The target is a TraR/DksA C4-type zinc finger protein from Shewanella.

Target sequence: MKTDNIVDKLSKIEIDLKTQAQRFLPHNMAHLNLQTHTISQSIQLMTETLGKKHPITLQLIQLDAAWCQLEMGLYGLCSDCEIQINHQVLEQFPLKQRCSSCEEKHLHLAHKRKLSHC

The binder is an antibody Fv, numbered sequentially along each chain, and starts as: VH: QVQLQQSGPGLVKPSQTLSLTCGISGDSITSSLIAWNWLRQSPSRGLEWLGRTYYVGSWRNDYAVSMKSRITINPDTSRNQFSLQLNSVTPEDTAVYYCARMKTLEDGDTVGKIDVWGRGTLVTVSS VL: QSVLTQPPSASGTPGQRVTISCSGSSSNIGTGVVNWYQQVPGKPPKLLIYYHIRKASGVSDRFSGSKSGTSASLAISGLQSEDEADYYCEAPDSNTNEAVFGGGTKLTVL

In silico complex, binder last:
């Protein structure tokens, strides 16, 4: 997968997620345009309005991690074991952070580790 | 905080060689995912990218096609700096010259962003 | 000689939204990333937007970018007098391996 194709995919996902998040803003915030916000600002706002475990909040967190991985030259590597995630899987699920094996381990432990700095 | 310190003469006579140096603080000239660029800006031509040097196990250079015959960019790892030499200058080479750091997405990639700029050096080519 | 085409000027009044277009080709914007730089008179350019839509550190929420096909756009909402500057788009060219720039747009705040 070419680097510029990943940027285009992540950008499209960001626009779509912010559009979805916009629909959950309370009436007194309906004038805000999340498209002008950073992902970090959007995560903070969604955490305060919908909660950290809400599906939109979680997807924005995954998107932020994917951008961070891309800028660090680590996109496509499993965040836990650094094995290359299958290219066809990333084509279908561009925000995937873990290989199958590490994803199974993570679900078993029930806790998430913080991602590296971005 | 990464900073770029430019130095070199501001006046060059036609047919001579323009020579500028860019010192790097807060980063290493051999850092991965980094390319070190020279650009220039003039009222008639706007912003022009001139070339870059970067380390990927060995030193690589990319030069603008229009400049290839006259340009050399050299890294100096011992001084943590890189230079620009532009041969056979004419008054059309009069511009503000910038050194800049480009952060790339992969080592050796041309895809990236220019996230740190030097202050610029006005170089006038005149007799 | 700019490879990417921008309008030479743009204007707006305080509080309004202004857009600045950048037109390229399949070898640059069509396949590559698009970055935007702000240049206040007398200063070097400063990274404003990178990778089409991402804001550089410290950049106001009022700035946003987009890309479609071989074109990109910079939008500035809630226009302020401090936004008066020159704006440049930039993309890599896959044929020449060069960073190619637009001719710049001088934004005036009326």
């Amino acid at each position: 997968m070419k680097t510029d194709n990943i940027v285009d995919k992540l950008s499209k996902i960001e626009i779509d997620l912010k559009t979805q998040a916009q629909r959950f803003l309370p009436h007194n915030m309906a004038h805000l345009n999340l498209q002008t916000h950073t992902i970090s600002q959007s995560i903070q706002l969604m955490t305060e309005t919908l909660g950290k475990k809400h599906p939109i909040t979680l997807q924005l967190i995954q998107l932020d991690a994917a951008w961070c991985q891309l800028e660090m030259g680590l996109y496509g590597l499993c965040s836990d074991c650094e094995i290359q995630i299958n290219h066809q899987v990333l084509e279908q699920f561009p925000l995937k952070q873990r290989c199958s094996s590490c994803e199974e381990k993570h679900l078993h432990l029930a806790h998430k580790r913080k991602l590296s700095h971005c | 905080q990464v900073q770029l310190q430019q130095s070199g003469p501001g006046l060059v006579k036609p047919s001579q060689t323009l020579s500028l140096t860019c010192g790097i603080s807060g980063d290493s000239i051999t850092s991965s995912l980094i390319a070190w660029n020279w650009l220039r800006q003039s009222p008639s031509r706007g912003l022009e990218w001139l070339g870059r040097t970067y380390y990927v196990g060995s030193w690589r250079n990319d030069y603008a096609v229009s400049m290839k015959s006259r340009i050399t960019i050299n890294p100096d790892t011992s001084r943590n700096q890189f230079s620009l030499q532009l041969n056979s200058v004419t008054p059309e080479d009069t511009a503000v010259y910038y050194c800049a750091r480009m952060k790339t997405l992969e080592d050796g990639d041309t895809v990236g962003k220019i996230d740190v700029w030097g202050r610029g050096t006005l170089v006038t080519v005149s007799s | 000689q700019s490879v990417l085409t921008q309008p030479p000027s743009a204007s707006g009044t305080p509080g309004q939204r202004v857009t600045i277009s950048c037109s390229g080709s399949s070898s640059n914007i069509g396949t590559g990333v698009v970055n935007w730089y702000q240049q206040v008179p007398g200063k070097p350019p400063k990274l404003l937007i990178y990778y089409h839509i991402r804001k550089a550190s410290g950049v106001s929420d009022r700035f946003s970018g987009s890309k479609s096909g071989t074109s990109a756009s910079l939008a500035i909402s809630g226009l302020q007098s401090e936004d008066e500057a020159d704006y440049y788009c930039e993309a890599p060219d896959s044929n020449t391996n060069e960073a190619v720039f637009g001719g710049g747009t001088k934004l005036t705040v009326l």

The site is largely helical. Near the target's N-terminus, T3, D4, V7, D8, S11 and E14 form an acidic stretch with a hydrophobic spot at V7. Target W67, L70 and E71 add more hydrophobic surface and another negative charge, while T36 and Q41 offer hydrogen bonds. The starting binder covers the site mainly with CDR-L2, nearby light-chain framework and CDR-H3. All structures and outcomes here are computed predictions, and none is measured.

## Trial 1

Heavy-chain L105->V / light-chain G32->R is predicted to boost binding and becomes the current lead. In CDR-L1, the glycine only grazes target D4, whereas arginine lies against it and forms a salt bridge. In CDR-H3, valine keeps leucine's contacts with target T3 and L70. Heavy-chain D109 replaces heavy-chain E106 as the hydrogen-bond partner of target T3, and heavy-chain V111 also settles against that threonine. The new charge pair is a plausible cause, though neither swap is tested alone.

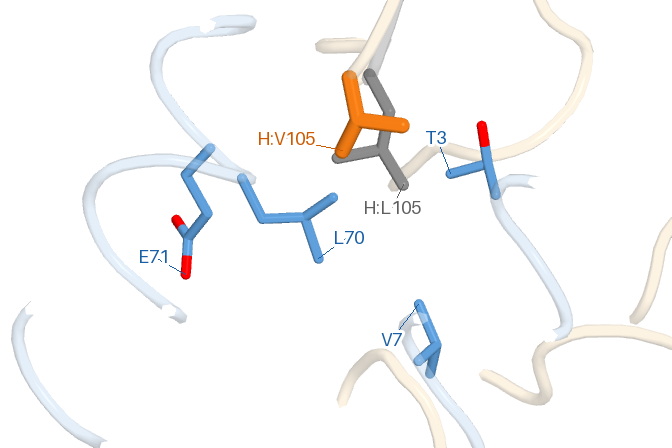
Heavy-chain L105->V near target T3, V7, L70 and E71, with the old side chain gray, the new one orange and target residues blue. Each close-up shows one of several predicted models, with close polar atoms joined by dashes; the discussion ignores those that don't recur across predictions.

## Trial 2

With light-chain R54->N / K55->R, the design is expected to be a much weaker binder. In the current lead, light-chain R54 rests on target W67 and pairs with target E71, while light-chain K55 hydrogen-bonds to the backbone of target T36. The variant cannot be placed reliably, but asparagine lacks the reach and charge that probably suit position 54.

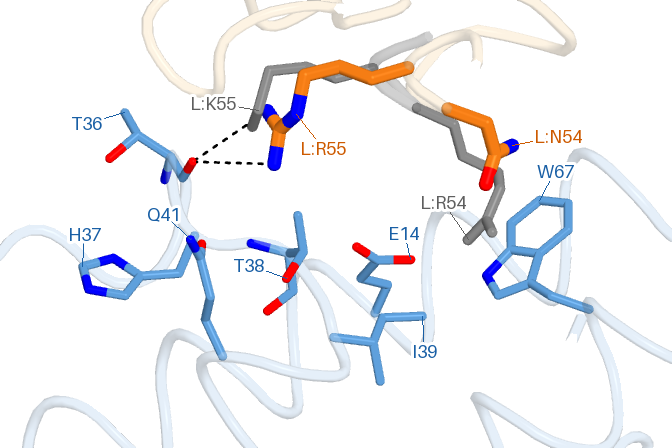
Light-chain R54->N / K55->R with target E14, T36, Q41 and W67.

## Trial 3

The modelled interface deteriorates sharply with heavy-chain K113->R / light-chain R32->H. Histidine still touches target D4, but a hydrogen bond replaces the salt bridge. Heavy-chain R113 keeps lysine's salt bridge to target E71, yet light-chain Y50 and R54 both lose their hold on that glutamate. The larger side chain may crowd its neighbours, so either swap could contribute.

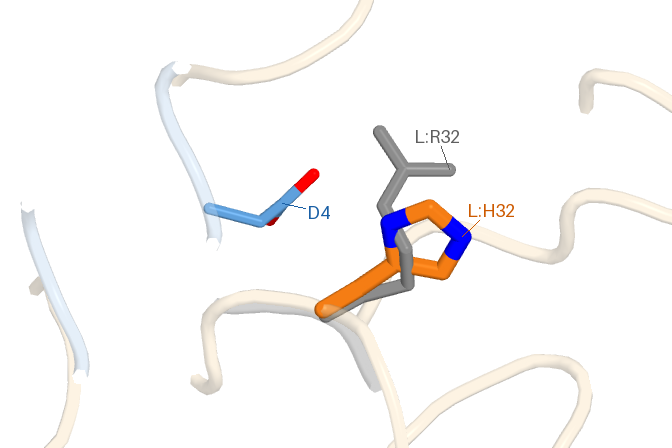
Light-chain R32->H beside target D4.

## Trial 4

Heavy-chain V111->A / light-chain I53->V is strongly disfavored by the calculation. Both swaps trim side chains that lie against the target: heavy-chain V111 on target T3, and light-chain I53 on target S11 and E14. Looser packing is a reasonable guess, but the variant has no dependable binding geometry to confirm it.

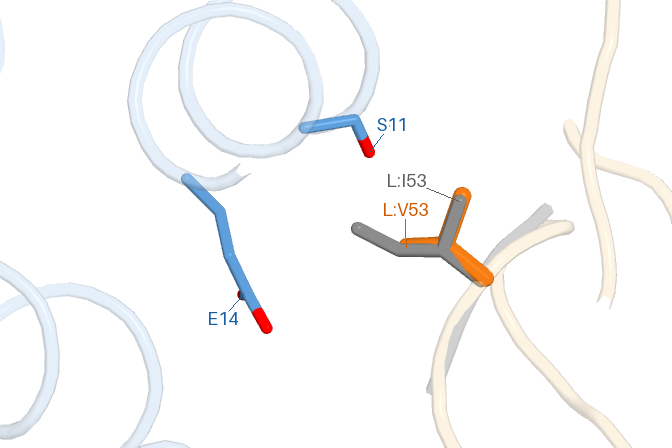
Light-chain I53->V, overlaid on the current lead's pose, near target S11 and E14.

## Trial 5

Light-chain Y51->L / K55->N is predicted to diminish binding greatly. The tyrosine ring spans target V7 and W67, and the lysine reaches the backbone of target T36. Leucine gives up the flat aromatic face and asparagine may be too short to bond, although the variant's placement is too uncertain to show either loss.

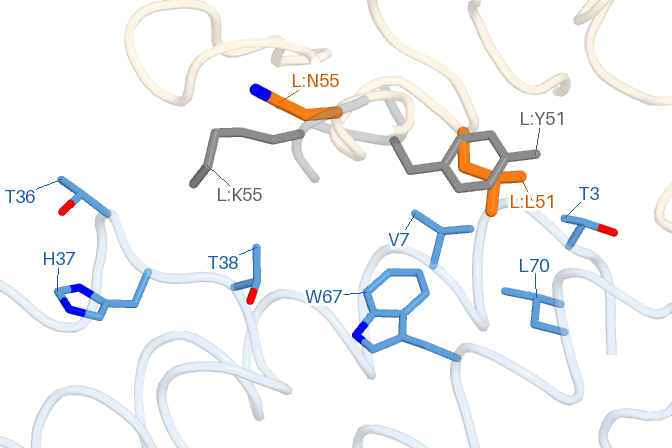
Light-chain Y51->L / K55->N with target V7, T36, W67 and L70.

## Trial 6

Heavy-chain L33->R / light-chain H52->R is predicted to be very harmful. The leucine, in CDR-H1, only skims target E71, M72 and G73. The histidine is more involved, touching target V7 and hydrogen-bonding to target D8. Arginine would complement that aspartate's charge but may not fit where a compact ring does. No trustworthy complex emerges to settle this.

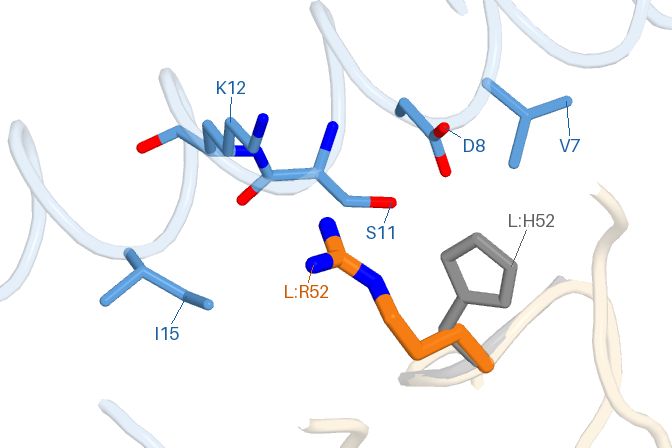
Light-chain H52->R, overlaid on the current lead's pose, near target V7, D8 and S11.

## Trial 7

A far weaker binder is expected from heavy-chain L33->D / V105->P / D109->M. The model finds no clear docking arrangement, leaving several possible causes. Methionine cannot reproduce aspartate's hydrogen bond to target T3, proline may reshape CDR-H3 where valine meets target T3 and L70, and the new aspartate brings negative charge near target E71.

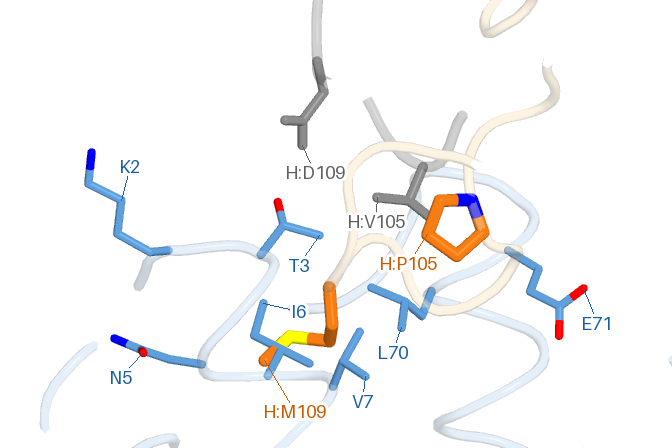
Heavy-chain V105->P / D109->M, overlaid on the current lead's pose, near target T3, V7 and L70.

## Trial 8

The calculation heavily disfavors heavy-chain L33->I / light-chain K55->H. The first swap changes the branching of a residue at the rim, near target E71 to G73. The second puts a shorter, mostly neutral ring where lysine bonds to the backbone of target T36. That bond may be lost, but the variant's position on the target is unresolved.

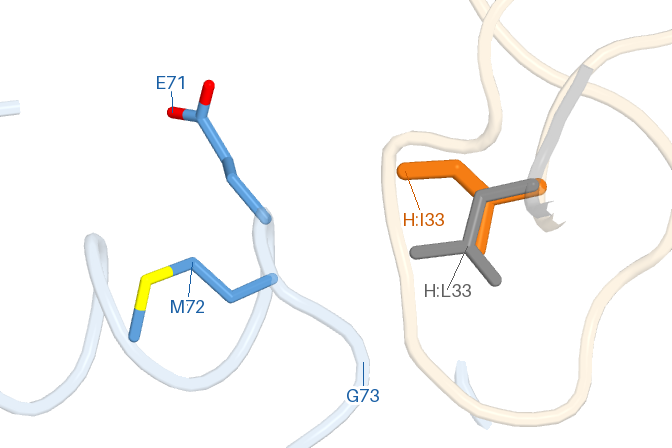
Heavy-chain L33->I, overlaid on the current lead's pose, beside target E71, M72 and G73.

## Trial 9

The modelled interface improves with heavy-chain E106->K / heavy-chain D109->E / light-chain Y50->R, and all three swaps enter the current lead. The framework tyrosine's hydrogen bond to target E71 becomes an arginine salt bridge, and light-chain Y51 now touches that glutamate too. Heavy-chain E109 preserves the hydrogen bond to target T3, while heavy-chain K106 only brushes target M1 and T3. A better charge match to this acidic site is a likely explanation, with credit belonging to the set.

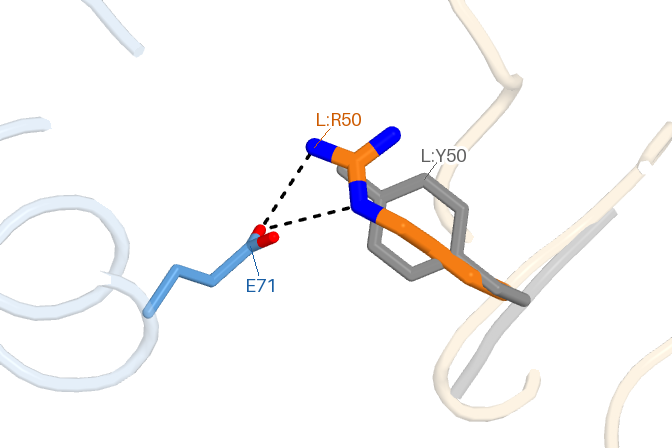
Light-chain Y50->R beside target E71.

## Trial 10

Heavy-chain K106->T / light-chain I53->Y is predicted to diminish binding severely. Threonine gains a hydrogen bond to target T3. Tyrosine keeps isoleucine's contact with target S11 but trades target E14 for I15, and light-chain V33 no longer nestles against target D4. The bulky ring may shift the light chain enough to outweigh the added bond.

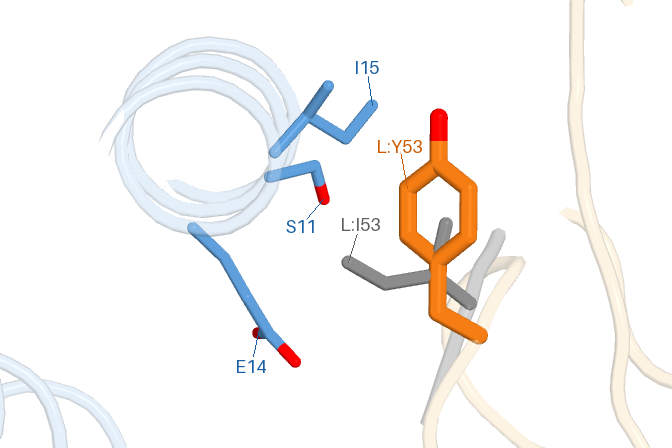
Light-chain I53->Y with target S11, E14 and I15.

## Trial 11

Heavy-chain L33->Y / light-chain Y51->M is expected to give a weaker binder. Methionine retains the contacts with target V7, W67 and E71 and adds target L70, while the new heavy-chain tyrosine loses leucine's faint touch on target M72 and G73. The contacts do not explain the decline, and show that touching more residues need not help.

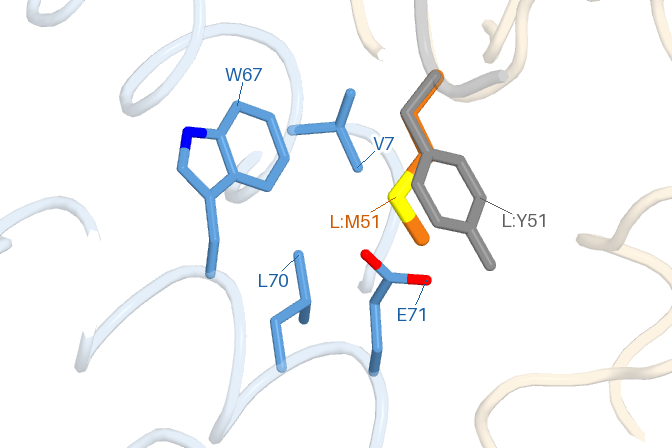
Light-chain Y51->M among target V7, W67, L70 and E71.

## Trial 12

Heavy-chain D107->P / K113->H is favored by the calculation and becomes the current lead. Position 107 has no lasting target contact before or after. Histidine gives up lysine's salt bridge and only grazes target E71, so the contacts offer no direct explanation. Proline may stiffen CDR-H3 while removing a negative charge, and the lysine may be dispensable now that light-chain R50 and R54 both pair with target E71.

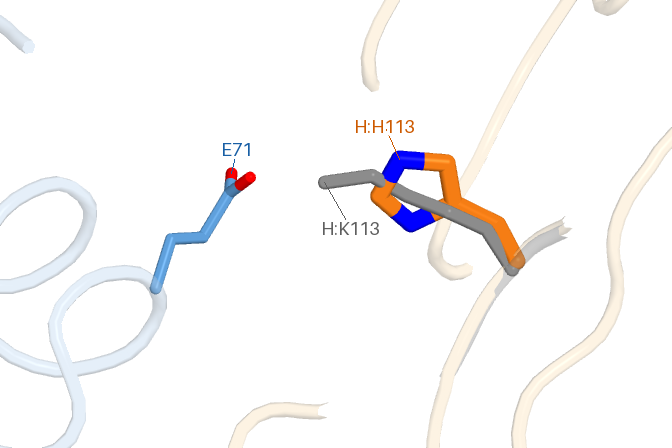
Heavy-chain K113->H beside target E71.

## Trial 13

With heavy-chain L33->R / E109->S, the modelled interface deteriorates greatly. Arginine reaches further than leucine, bonding to the backbone of target E71 and leaning on target M72. Serine, however, loses glutamate's hydrogen bond to target T3, and heavy-chain V105 comes away from target L70. The new rim contacts apparently cannot make up for a loosened CDR-H3.

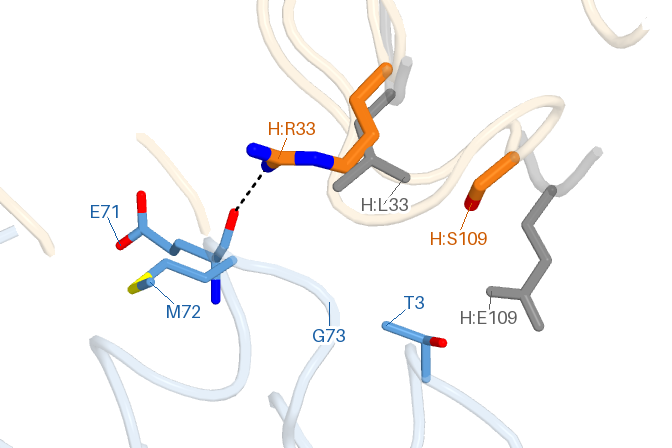
Heavy-chain L33->R / E109->S with target T3, E71, M72 and G73.

## Trial 14

Heavy-chain L33->R / heavy-chain V56->S / light-chain H52->N is predicted to be harmful. Arginine again engages target E71 and M72, and position 56, in CDR-H2, makes no consistent contact either way. Asparagine keeps histidine's hydrogen bond to target D8 and adds one to target S11, but loses the contact with target V7. Covering that hydrophobic spot may matter more than an extra polar bond.

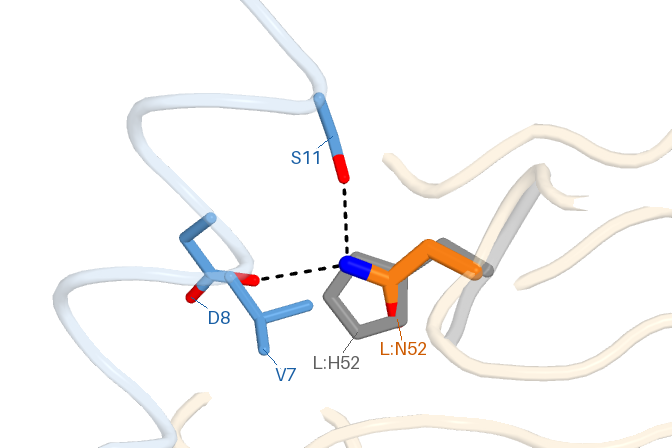
Light-chain H52->N near target V7, D8 and S11.

## Trial 15

Heavy-chain L33->G / light-chain R32->W is expected to make a much weaker binder. Neither new residue stays in touch with the target. The salt bridge to target D4 disappears, as do the backbone hydrogen bond and packing that light-chain V33 makes there. Since the leucine is only a marginal contact, releasing target D4 is the likelier cause, though glycine could also loosen CDR-H1.

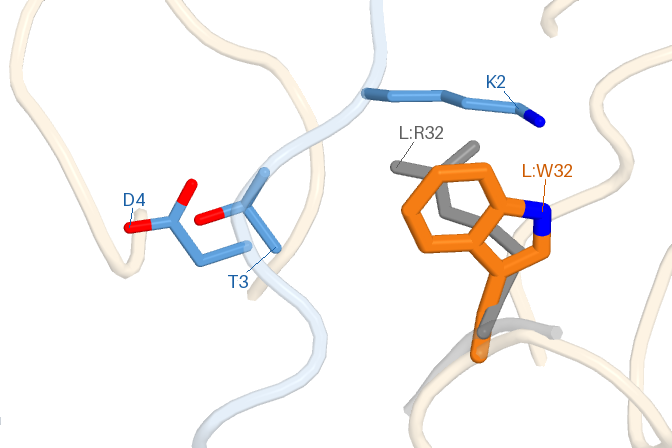
Light-chain R32->W near target K2, T3 and D4.

## Trial 16

The calculation disfavors heavy-chain V111->A / light-chain R32->K. Lysine preserves the salt bridge to target D4, but alanine scarcely reaches target T3, where valine sits snugly. Light-chain V33 and R50 also lose packing against target D4 and E71, respectively, although heavy-chain K106 gains a bond to the backbone of target M1. Keeping the charge seems insufficient when the surrounding fit slackens.

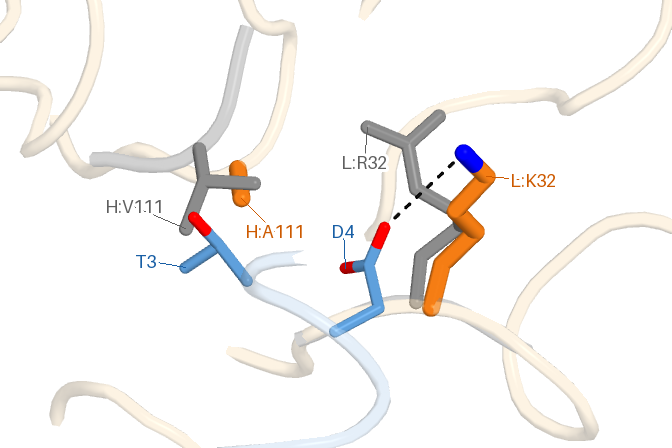
Heavy-chain V111->A / light-chain R32->K with target T3 and D4.

## What the target wants

The best design comes from trial 12 and is expected to be a far stronger binder than the start. It carries heavy-chain L105->V / E106->K / D107->P / D109->E / K113->H and light-chain G32->R / Y50->R.

Final sequence: VH: QVQLQQSGPGLVKPSQTLSLTCGISGDSITSSLIAWNWLRQSPSRGLEWLGRTYYVGSWRNDYAVSMKSRITINPDTSRNQFSLQLNSVTPEDTAVYYCARMKTVKPGETVGHIDVWGRGTLVTVSS VL: QSVLTQPPSASGTPGQRVTISCSGSSSNIGTRVVNWYQQVPGKPPKLLIRYHIRKASGVSDRFSGSKSGTSASLAISGLQSEDEADYYCEAPDSNTNEAVFGGGTKLTVL

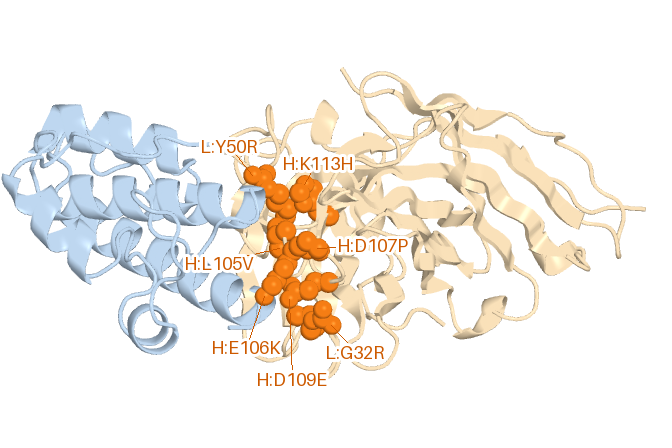
The whole final complex, with the target pale blue, the binder pale orange and side chains that differ from the start as orange spheres.

The predictions favor long, positive side chains facing the target's acids: light-chain R32 at target D4, light-chain R50 and R54 at target E71, and the unvaried light-chain K67 at target D8. Between these charge pairs, they favor rings at light-chain Y51 and H52 over target V7, with the tyrosine extending to target W67, and a medium-sized aliphatic residue at light-chain I53. Light-chain K55 supplies a long hydrogen-bond donor for the backbone of target T36. In CDR-H3, the preferred arrangement surrounds target T3 with small branched hydrophobes, heavy-chain V105 and V111, and a carboxylate at heavy-chain position 109.

Because swaps always come in groups, advice on single positions is inferred. The predictions argue against giving up the charge pair at target D4, shortening heavy-chain E109 or V111, and altering light-chain positions 51 to 55, where every variant tried fares worse. No variant that replaces heavy-chain L33 is favored either, even when it adds contacts at the rim.